A minibinder against an Arthrobacter abasic site processing protein

The starting design was a 94-residue minibinder, with its first helix, two of its strands and a later helix set against an abasic site processing protein from an unclassified Arthrobacter.

Target sequence: MVPTFSKSFDSKVPTWNARSETAGSIPAFRASLPKWRAVVPASAYYEWKKSGPGRKDPKQRYIVEPQDELITFAGLFAPWRDESIEDKSAPGAWRLSCSILTMDSPPEGVHERLHNLHDRIPVPISADMIDDWIDPKETRGQALLDAVLGEAYGLASAWTMRPVELMDDNTKLVDVANPAA

Starting binder: MNELEKLEKDGGFWAIFAKPKDSDEPPDNAVVVKSTKGKSVDEIVEEIKKEVEKELKKHPNHLIAVAIMYRYGKNAVELIREVGKMLKEVFKKR

Predicted complex (target, then binder):
């Protein structure tokens, strides 16, 4: 279920994902949503399309790109304690992780290509929502998340996707004429 | 108050996350975390660029993401757009 990203020509998105449906309640993220919201700019992301339900069925890499500029993802930072450092106030005692929020792909009637590509998408955030999303004075994180999710399919409607292959140790992107899926 | 809370209160921060392309494990910690305090958009973008290029020089096939929390002003959108443009240019050369 977690989108797996590999190196692209453009900036990459981390593979640690936070499901938006549970981010407000699970211990890993419930403290993050009211306080530690992040934005992650990206030029594209990769997704794998399954050709069938079996583990041996081939998968096809697709690149998903915005129409005009960049996709900005909504994410959550998660500070965590490095227990190998006994002094909580010492430099390096606290570490930082980050996750990209995910949601269900749109229904087929809303966006057939995304629907058929994968069952999840990373959550995009509009330019208009960025200031509120990262505002430390706004602690109603679930309300902000709900608003961001409400715009997500509209933002994703402009995304394009095409089958690709990464060659030469992931330094060369090649279009695929006869995709496996 | 931990050091990350101080950065948040001082105006926010940016962080770089990286992992080897052949790893299935998510990154569990930022490789760089730096304050945005007292810096213009252009200065922040240039700092991020230098650190991204440094990481790619050491590990050309790392997957890299930049994550931003920026609490001041009405120029957060400008910062995000300029960082995104810079990242697009950096990765085009590769």
């Amino acid at each position: 279920m977690v989108p797996t990203f590999s190196k692209s020509f453009d900036s990459k998105v981390p593979t640690w994902n936070a499901r938006s449906e549970t981010a407000g309640s699970i211990p890993a993220f419930r403290a993050s949503l009211p306080k530690w919201r992040a934005v992650v700019p990206a030029s594209a992301y990769y997704e794998w399309k399954k050709s069938g339900p079996g583990r041996k069925d081939p998968k096809q890499r697709y690149i998903v790109e915005p129409q005009d500029e960049l996709i900005t993802f909504a994410g959550l930072f998660a500070p965590w304690r490095d227990e190998s450092i006994e002094d909580k106030s010492a430099p390096g005692a606290w570490r930082l992780s980050c996750s990209i929020l995910t949601m269900d792909s749109p229904p087929e009637g809303v966006h057939e290509r995304l629907h058929n590509l994968h069952d999840r998408i990373p959550v995009p955030i509009s330019a208009d929502m960025i200031d509120d999303w990262i505002d430390p004075k706004e602690t109603r994180g679930q309300a902000l998340l709900d608003a961001v999710l409400g715009e997500a399919y509209g933002l994703a409607s402009a995304w394009t996707m095409r089958p690709v292959e990464l060659m030469d140790d992931n330094t060369k992107l090649v279009d695929v004429a006869n995709p496996a899926a | 108050m931990n050091e990350l809370e101080k950065l948040e209160k001082d105006g926010g921060f940016w962080a770089i996350f990286a992992k080897p392309k052949d790893s299935d494990e998510p990154p569990d910690n930022a490789v760089v975390v730096k304050s945005t305090k007292g810096k213009s958009v252009d200065e922040i973008v240039e700092e991020i660029k230098k650190e991204v290029e440094k990481e790619l020089k050491k590990h050309p096939n790392h997957l890299i993401a930049v994550a931003i929390m920026y609490r001041y002003g009405k120029n957060a959108v400008e910062l995000i757009r300029e960082v995104g443009k810079m990242l697009k240019e950096v990765f085009k050369k590769r």

The binder's L4, F13, F17 and M69 covered a hydrophobic patch formed by the target's W36, F77 and L96, while its I80 rested on the target's V39, T72 and I130. Binder A30 and I68 made backbone hydrogen bonds with target L96 and V39, respectively. All structures and outcomes here were computed, and none was measured.

Trial 1 made D28V, M69W, K88Y and F91W in the starting design, and computed binding went down sharply. The tryptophan at 69 kept methionine's contacts with target W36 and F77 and reached K35 and P136, but the binder shifted, and position 28 lost its backbone hydrogen bond to target W80. The larger ring may have crowded the interface, though it was not tested alone.

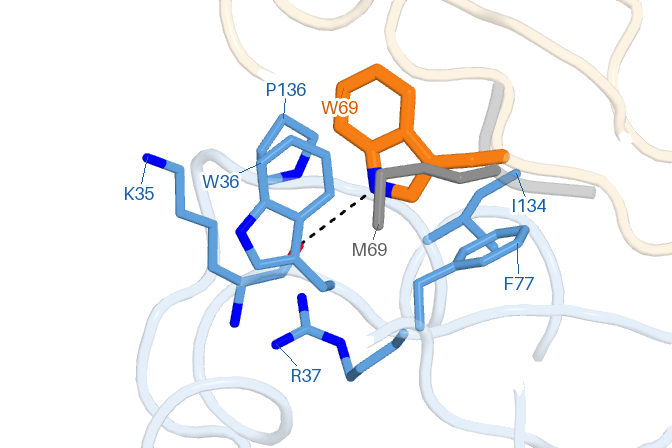
M69W beside target K35, W36, F77 and P136, with the old side chain gray, the new one orange and target residues blue. Each close-up shows one of several predicted models, with close polar atoms joined by dashes; a bond that most other predictions lack is treated as absent in the text.

Trial 2, E8L with N29V, left predicted binding about the same. Leucine lay against target W36 as glutamate had. Valine, whose side chain cannot hydrogen-bond, gave up the bond to the target's L96 backbone but stayed on R95 and added W80, perhaps an even trade.

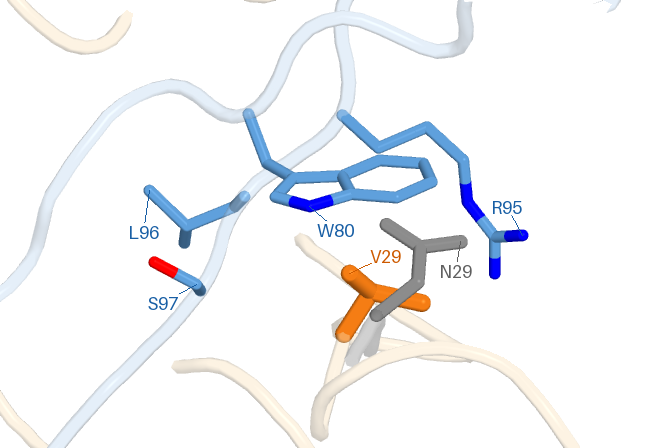
N29V with target W80, R95, L96 and S97.

In trial 3, E8Q and L87D made no real difference to computed binding. Glutamine stayed on target W36 and hydrogen-bonded to the K35 backbone, while aspartate bonded to target S43. These extra polar contacts brought no evident benefit.

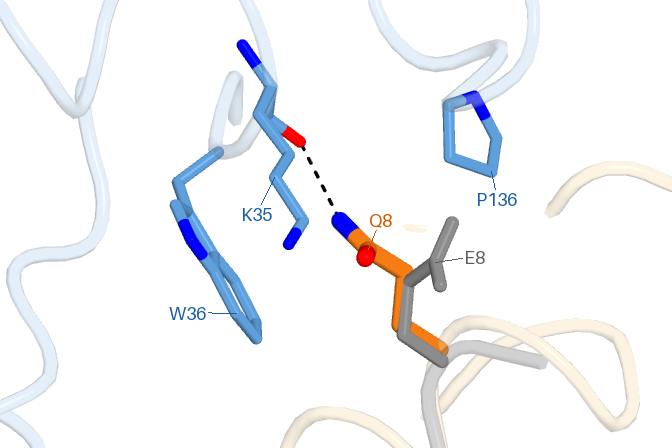
E8Q with target K35, W36 and P136.

Trial 4 combined N2L, E3I, A15L and N29M, for a predicted loss. Binder I3 took over the contact with target W94 from position 2, L15 reached target L96, and M29 lost the hydrogen bond to that residue. The binder moved, and its E5, E8 and F13 no longer lay against target W36, which may have outweighed the new hydrophobic contacts.

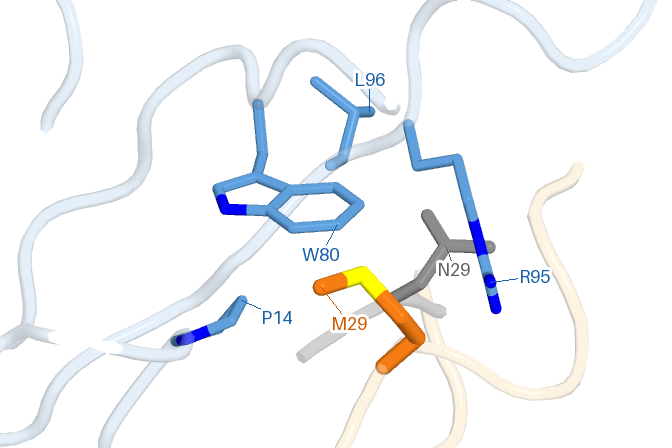
N29M with target W80, R95 and L96.

With L87V and F91H in trial 5, predicted binding held level. The old leucine had only grazed target P41, and neither new residue made a lasting contact, suggesting that these positions contributed little.

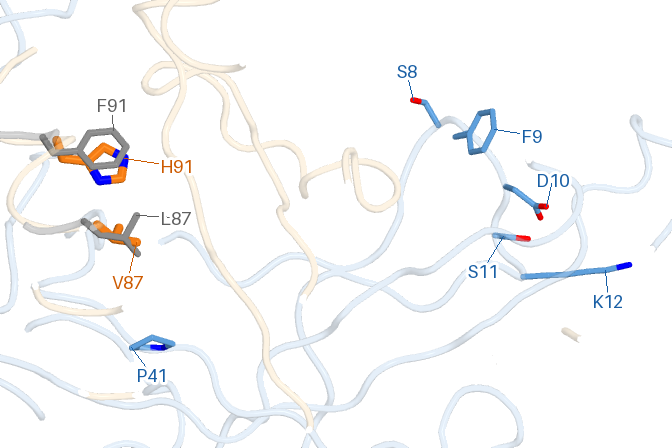
F91H and L87V with target S8 through K12 and P41.

Trial 6 introduced A30I and N61H, and predicted binding was weaker. Alanine had paired its backbone with target L96; isoleucine touched that residue but lost the pairing, and the binder's nearby P26 and D28 lost their contacts with target W16 and W80. Position 61 had been marginal, so bulk at 30 seemed the likelier cause.

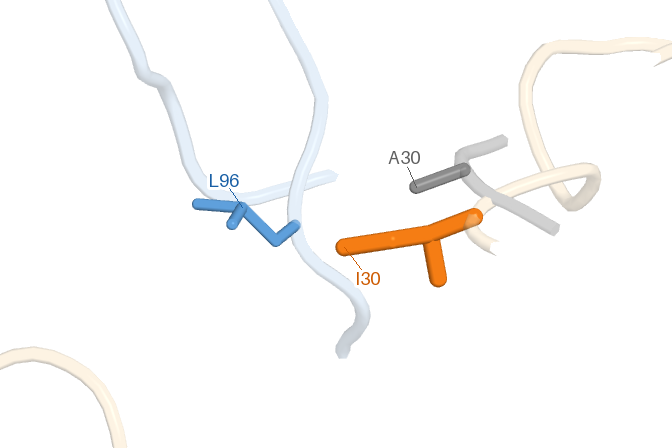
A30I with target L96.

Trial 7 tried E5D and V77M, with essentially no change in computed binding. The shorter aspartate kept the salt bridge to target K35, though not the contact with W36, and methionine sat on target A127 as valine had.

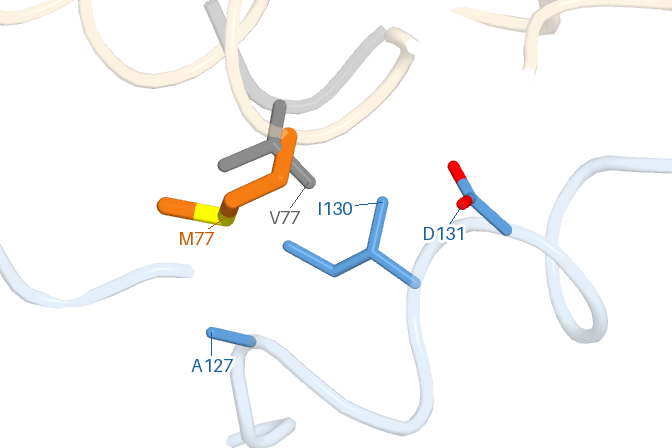
V77M with target A127, I130 and D131.

Trial 8 brought L4E, F17M, A67D and K74I, and a large predicted loss. Leucine had nestled among target W36, P79, W94 and L96; glutamate kept only W36 of these and paired with K35 as the binder shifted. M17 lost the ring's hold on target F77, L96, S97 and C98, and D67 left target F77 for C98. Putting charges on hydrophobic surface while removing an aromatic ring plausibly explained the drop.

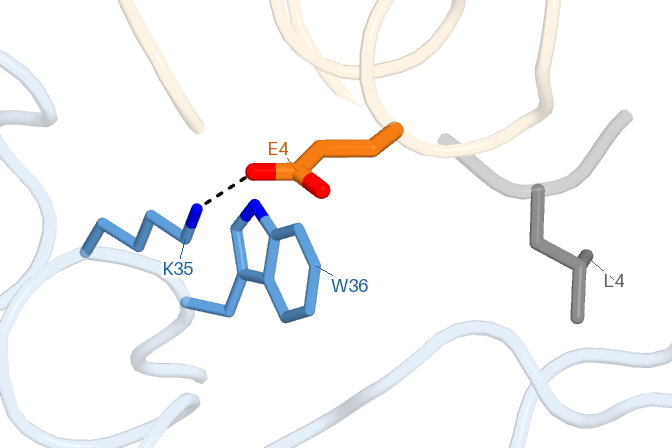
L4E with target K35 and W36, the old binder laid onto the new pose.

Computed binding hardly moved in trial 9, which made P60D, L63D, F91R and R94W. The new residues at most brushed target Y46 or T171, and these peripheral positions appeared to tolerate very different chemistry.

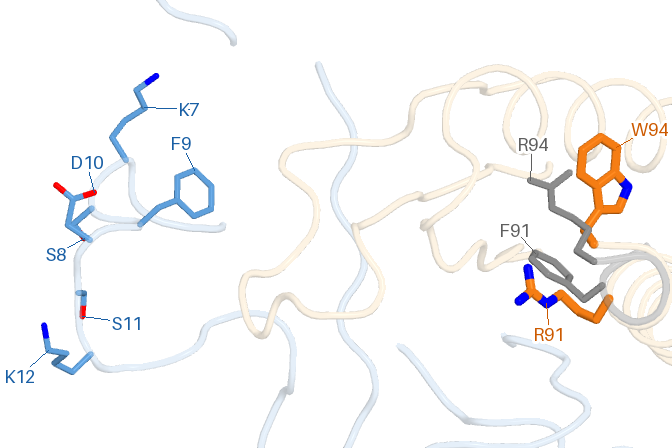
F91R and R94W with target K7 through K12.

The mutations of trial 10, E5K, F13Y, G84S and F91Y, were expected to hurt badly. Lysine at 5 could not pair with the target's equally positive K35, and the salt bridge vanished. Tyrosine at 13 kept target F77 but lost W36 and L96, perhaps because its hydroxyl suited that nonpolar patch poorly. S84 and Y91 found target L70 and S6, but the binder moved and its F17 left target F77.

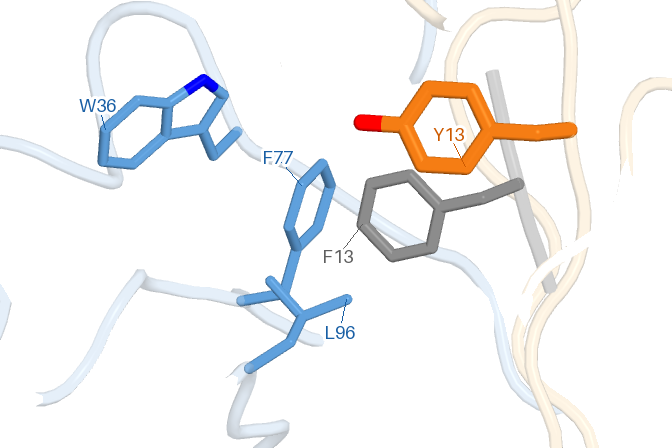
F13Y with target W36, F77 and L96.

Trial 11 paired N29D with I80V, and computed binding went up. Aspartate preserved asparagine's hydrogen bond to the target's L96 backbone and added a salt bridge with R95. The smaller valine released target V39 but kept T72 and I130. The charge pair was a plausible source of the gain, although neither mutation was isolated. This design became the running best, and both mutations were carried forward.

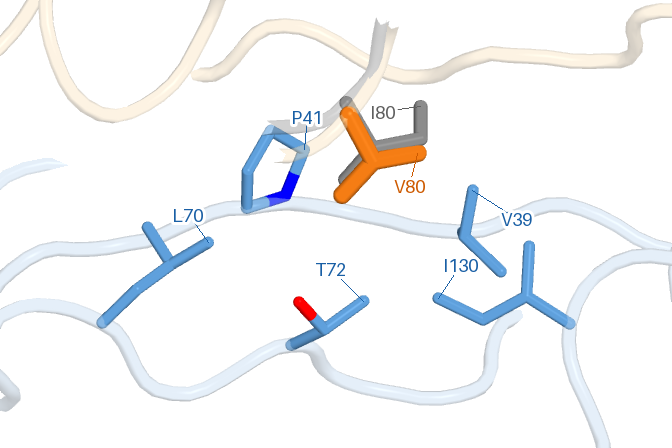
I80V with target V39, P41, T72 and I130.

Trial 12 added E8D, V66Y, A67L and I68R to that design, and predicted binding was much weaker. D8 only skimmed target K35, W36 and P136, where glutamate had rested. In the binder's strand, Y66 reached target W16 and I100, L67 left target F77 for P41, and R68 lost the backbone pairing with target V39. Enlarging consecutive side chains probably pushed this strand out of place.

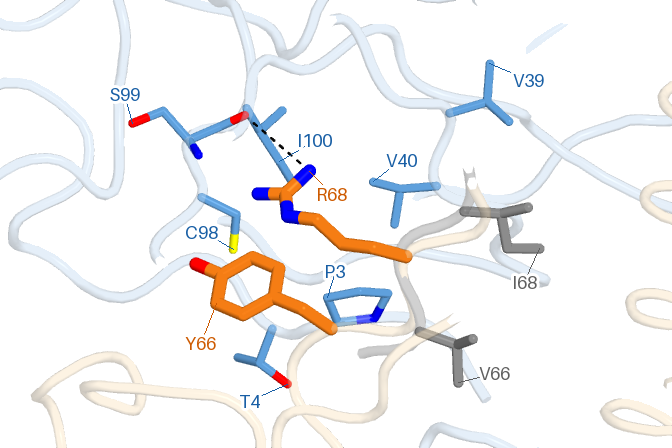
I68R and V66Y with target V39, V40, C98 and I100.

A predicted loss followed E3D, L4V, L63M and A76M in trial 13. Valine at 4 retained target P79 and L96 but fell short of W94. M76 exchanged alanine's backbone hydrogen bond to target D131 for contact with I134. The binder shifted and its E5 parted from target K35, so either the smaller residue at 4 or the larger one at 76 could have unsettled the fit.

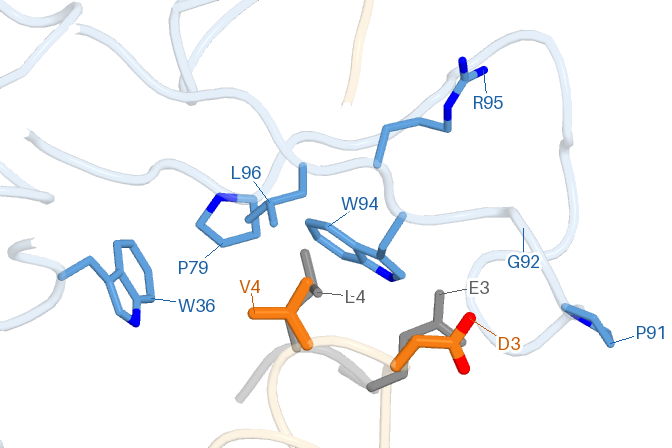
L4V and E3D with target P79, G92, W94 and L96.

Trial 14, E8R with M69Q, was neutral for predicted binding. Arginine stayed on target W36 and hydrogen-bonded to the P136 backbone, though its charge sat close to K35. Glutamine lost target W36 but kept F77 and bonded to the K35 and R37 backbones. Gains and losses may have balanced, and neither mutation was kept from this trial.

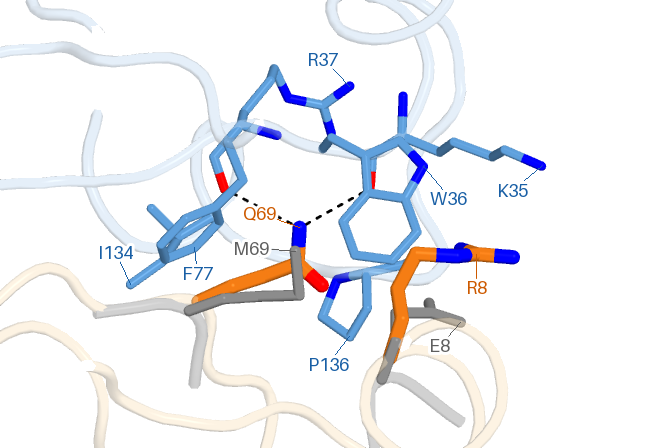
M69Q and E8R with target K35, W36, R37, F77 and P136.

Computed binding went down in trial 15, with A30R, I68F, N75E and A76Y. Like isoleucine before it, arginine at 30 lost the backbone pairing with target L96. F68 kept its pairing with target V39, while Y76, like the earlier methionine, lost the bond to target D131. The binder was displaced, again suggesting little room at 30 or 76.

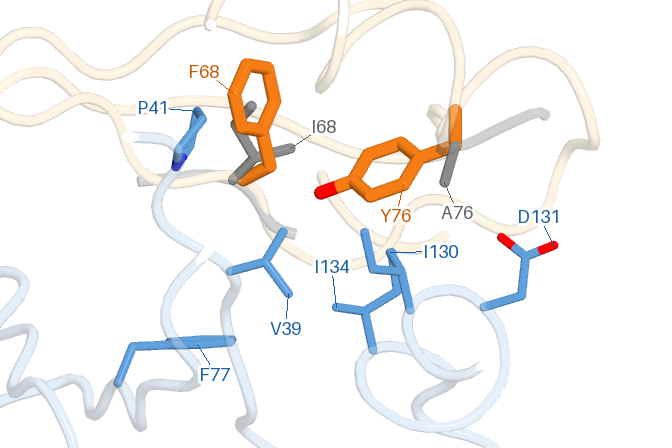
I68F and A76Y with target V39, P41, I130, D131 and I134.

Trial 16 made E8R, F17Y, D22S and R71G, for a predicted gain. Tyrosine at 17 gave up target F77 but stayed over L96, S97 and C98 and hydrogen-bonded to the L96 backbone. Glycine at 71 removed a positive charge that had sat beside target K137. R8 again bonded to the target's P136 backbone, and S22 made no lasting contact. The new bond at 17 and the relieved repulsion were both credible contributors, but neither was tested separately.

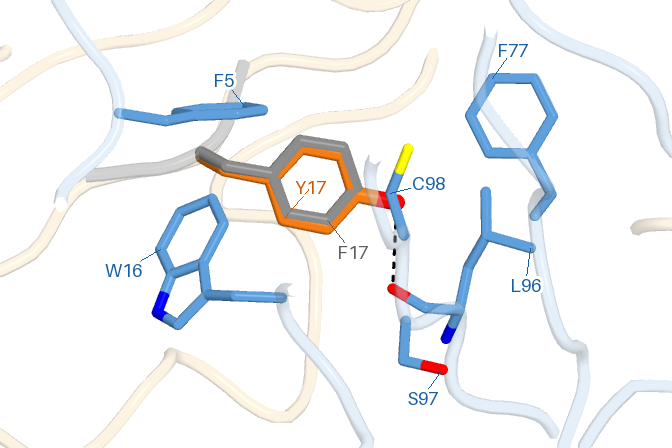
F17Y with target F77, L96, S97 and C98.

That design was the best overall, with stronger predicted binding than the start and a confidently modelled interface. It carried E8R, F17Y, D22S, N29D, R71G and I80V. Its D29 still touched target R95, but the salt bridge was no longer evident.

Final binder: MNELEKLRKDGGFWAIYAKPKSSDEPPDDAVVVKSTKGKSVDEIVEEIKKEVEKELKKHPNHLIAVAIMYGYGKNAVELVREVGKMLKEVFKKR

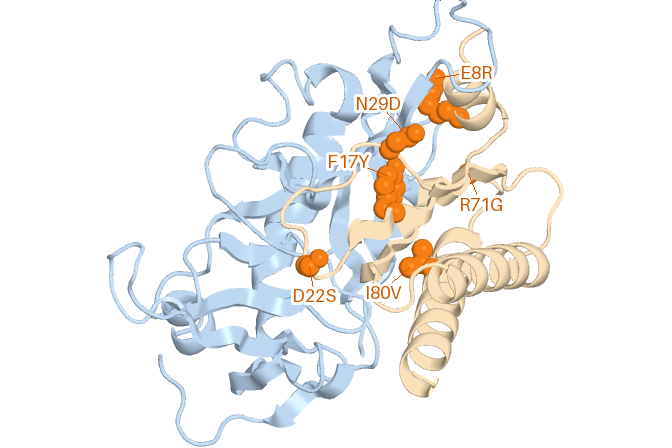
The whole final complex, with the target pale blue, the binder pale orange and side chains that differ from the start as orange spheres.

For this target, the predictions favored hydrophobic cover of W36, F77 and L96, supplied by leucine at binder position 4, phenylalanine at 13, an aromatic ring at 17 and a flexible side chain such as methionine at 69. They favored backbone hydrogen bonds from binder 30, 68 and 76 to target L96, V39 and D131, with alanine at 30, 67 and 76. An acid suited binder position 5, opposite target K35, and aspartate suited 29, beside target R95. Valine at binder 80 fitted against target T72 and I130, while position 8 accepted several side chains long enough to lie on target W36.

The predictions argued against charge on the hydrophobic patch, bulky residues near the backbone pairings, and positive charge at binder 5 or 71, facing the target's lysines. Peripheral changes, such as those at binder 87 and 91, offered little. Because the mutations always came in groups, each of these preferences remained an inference.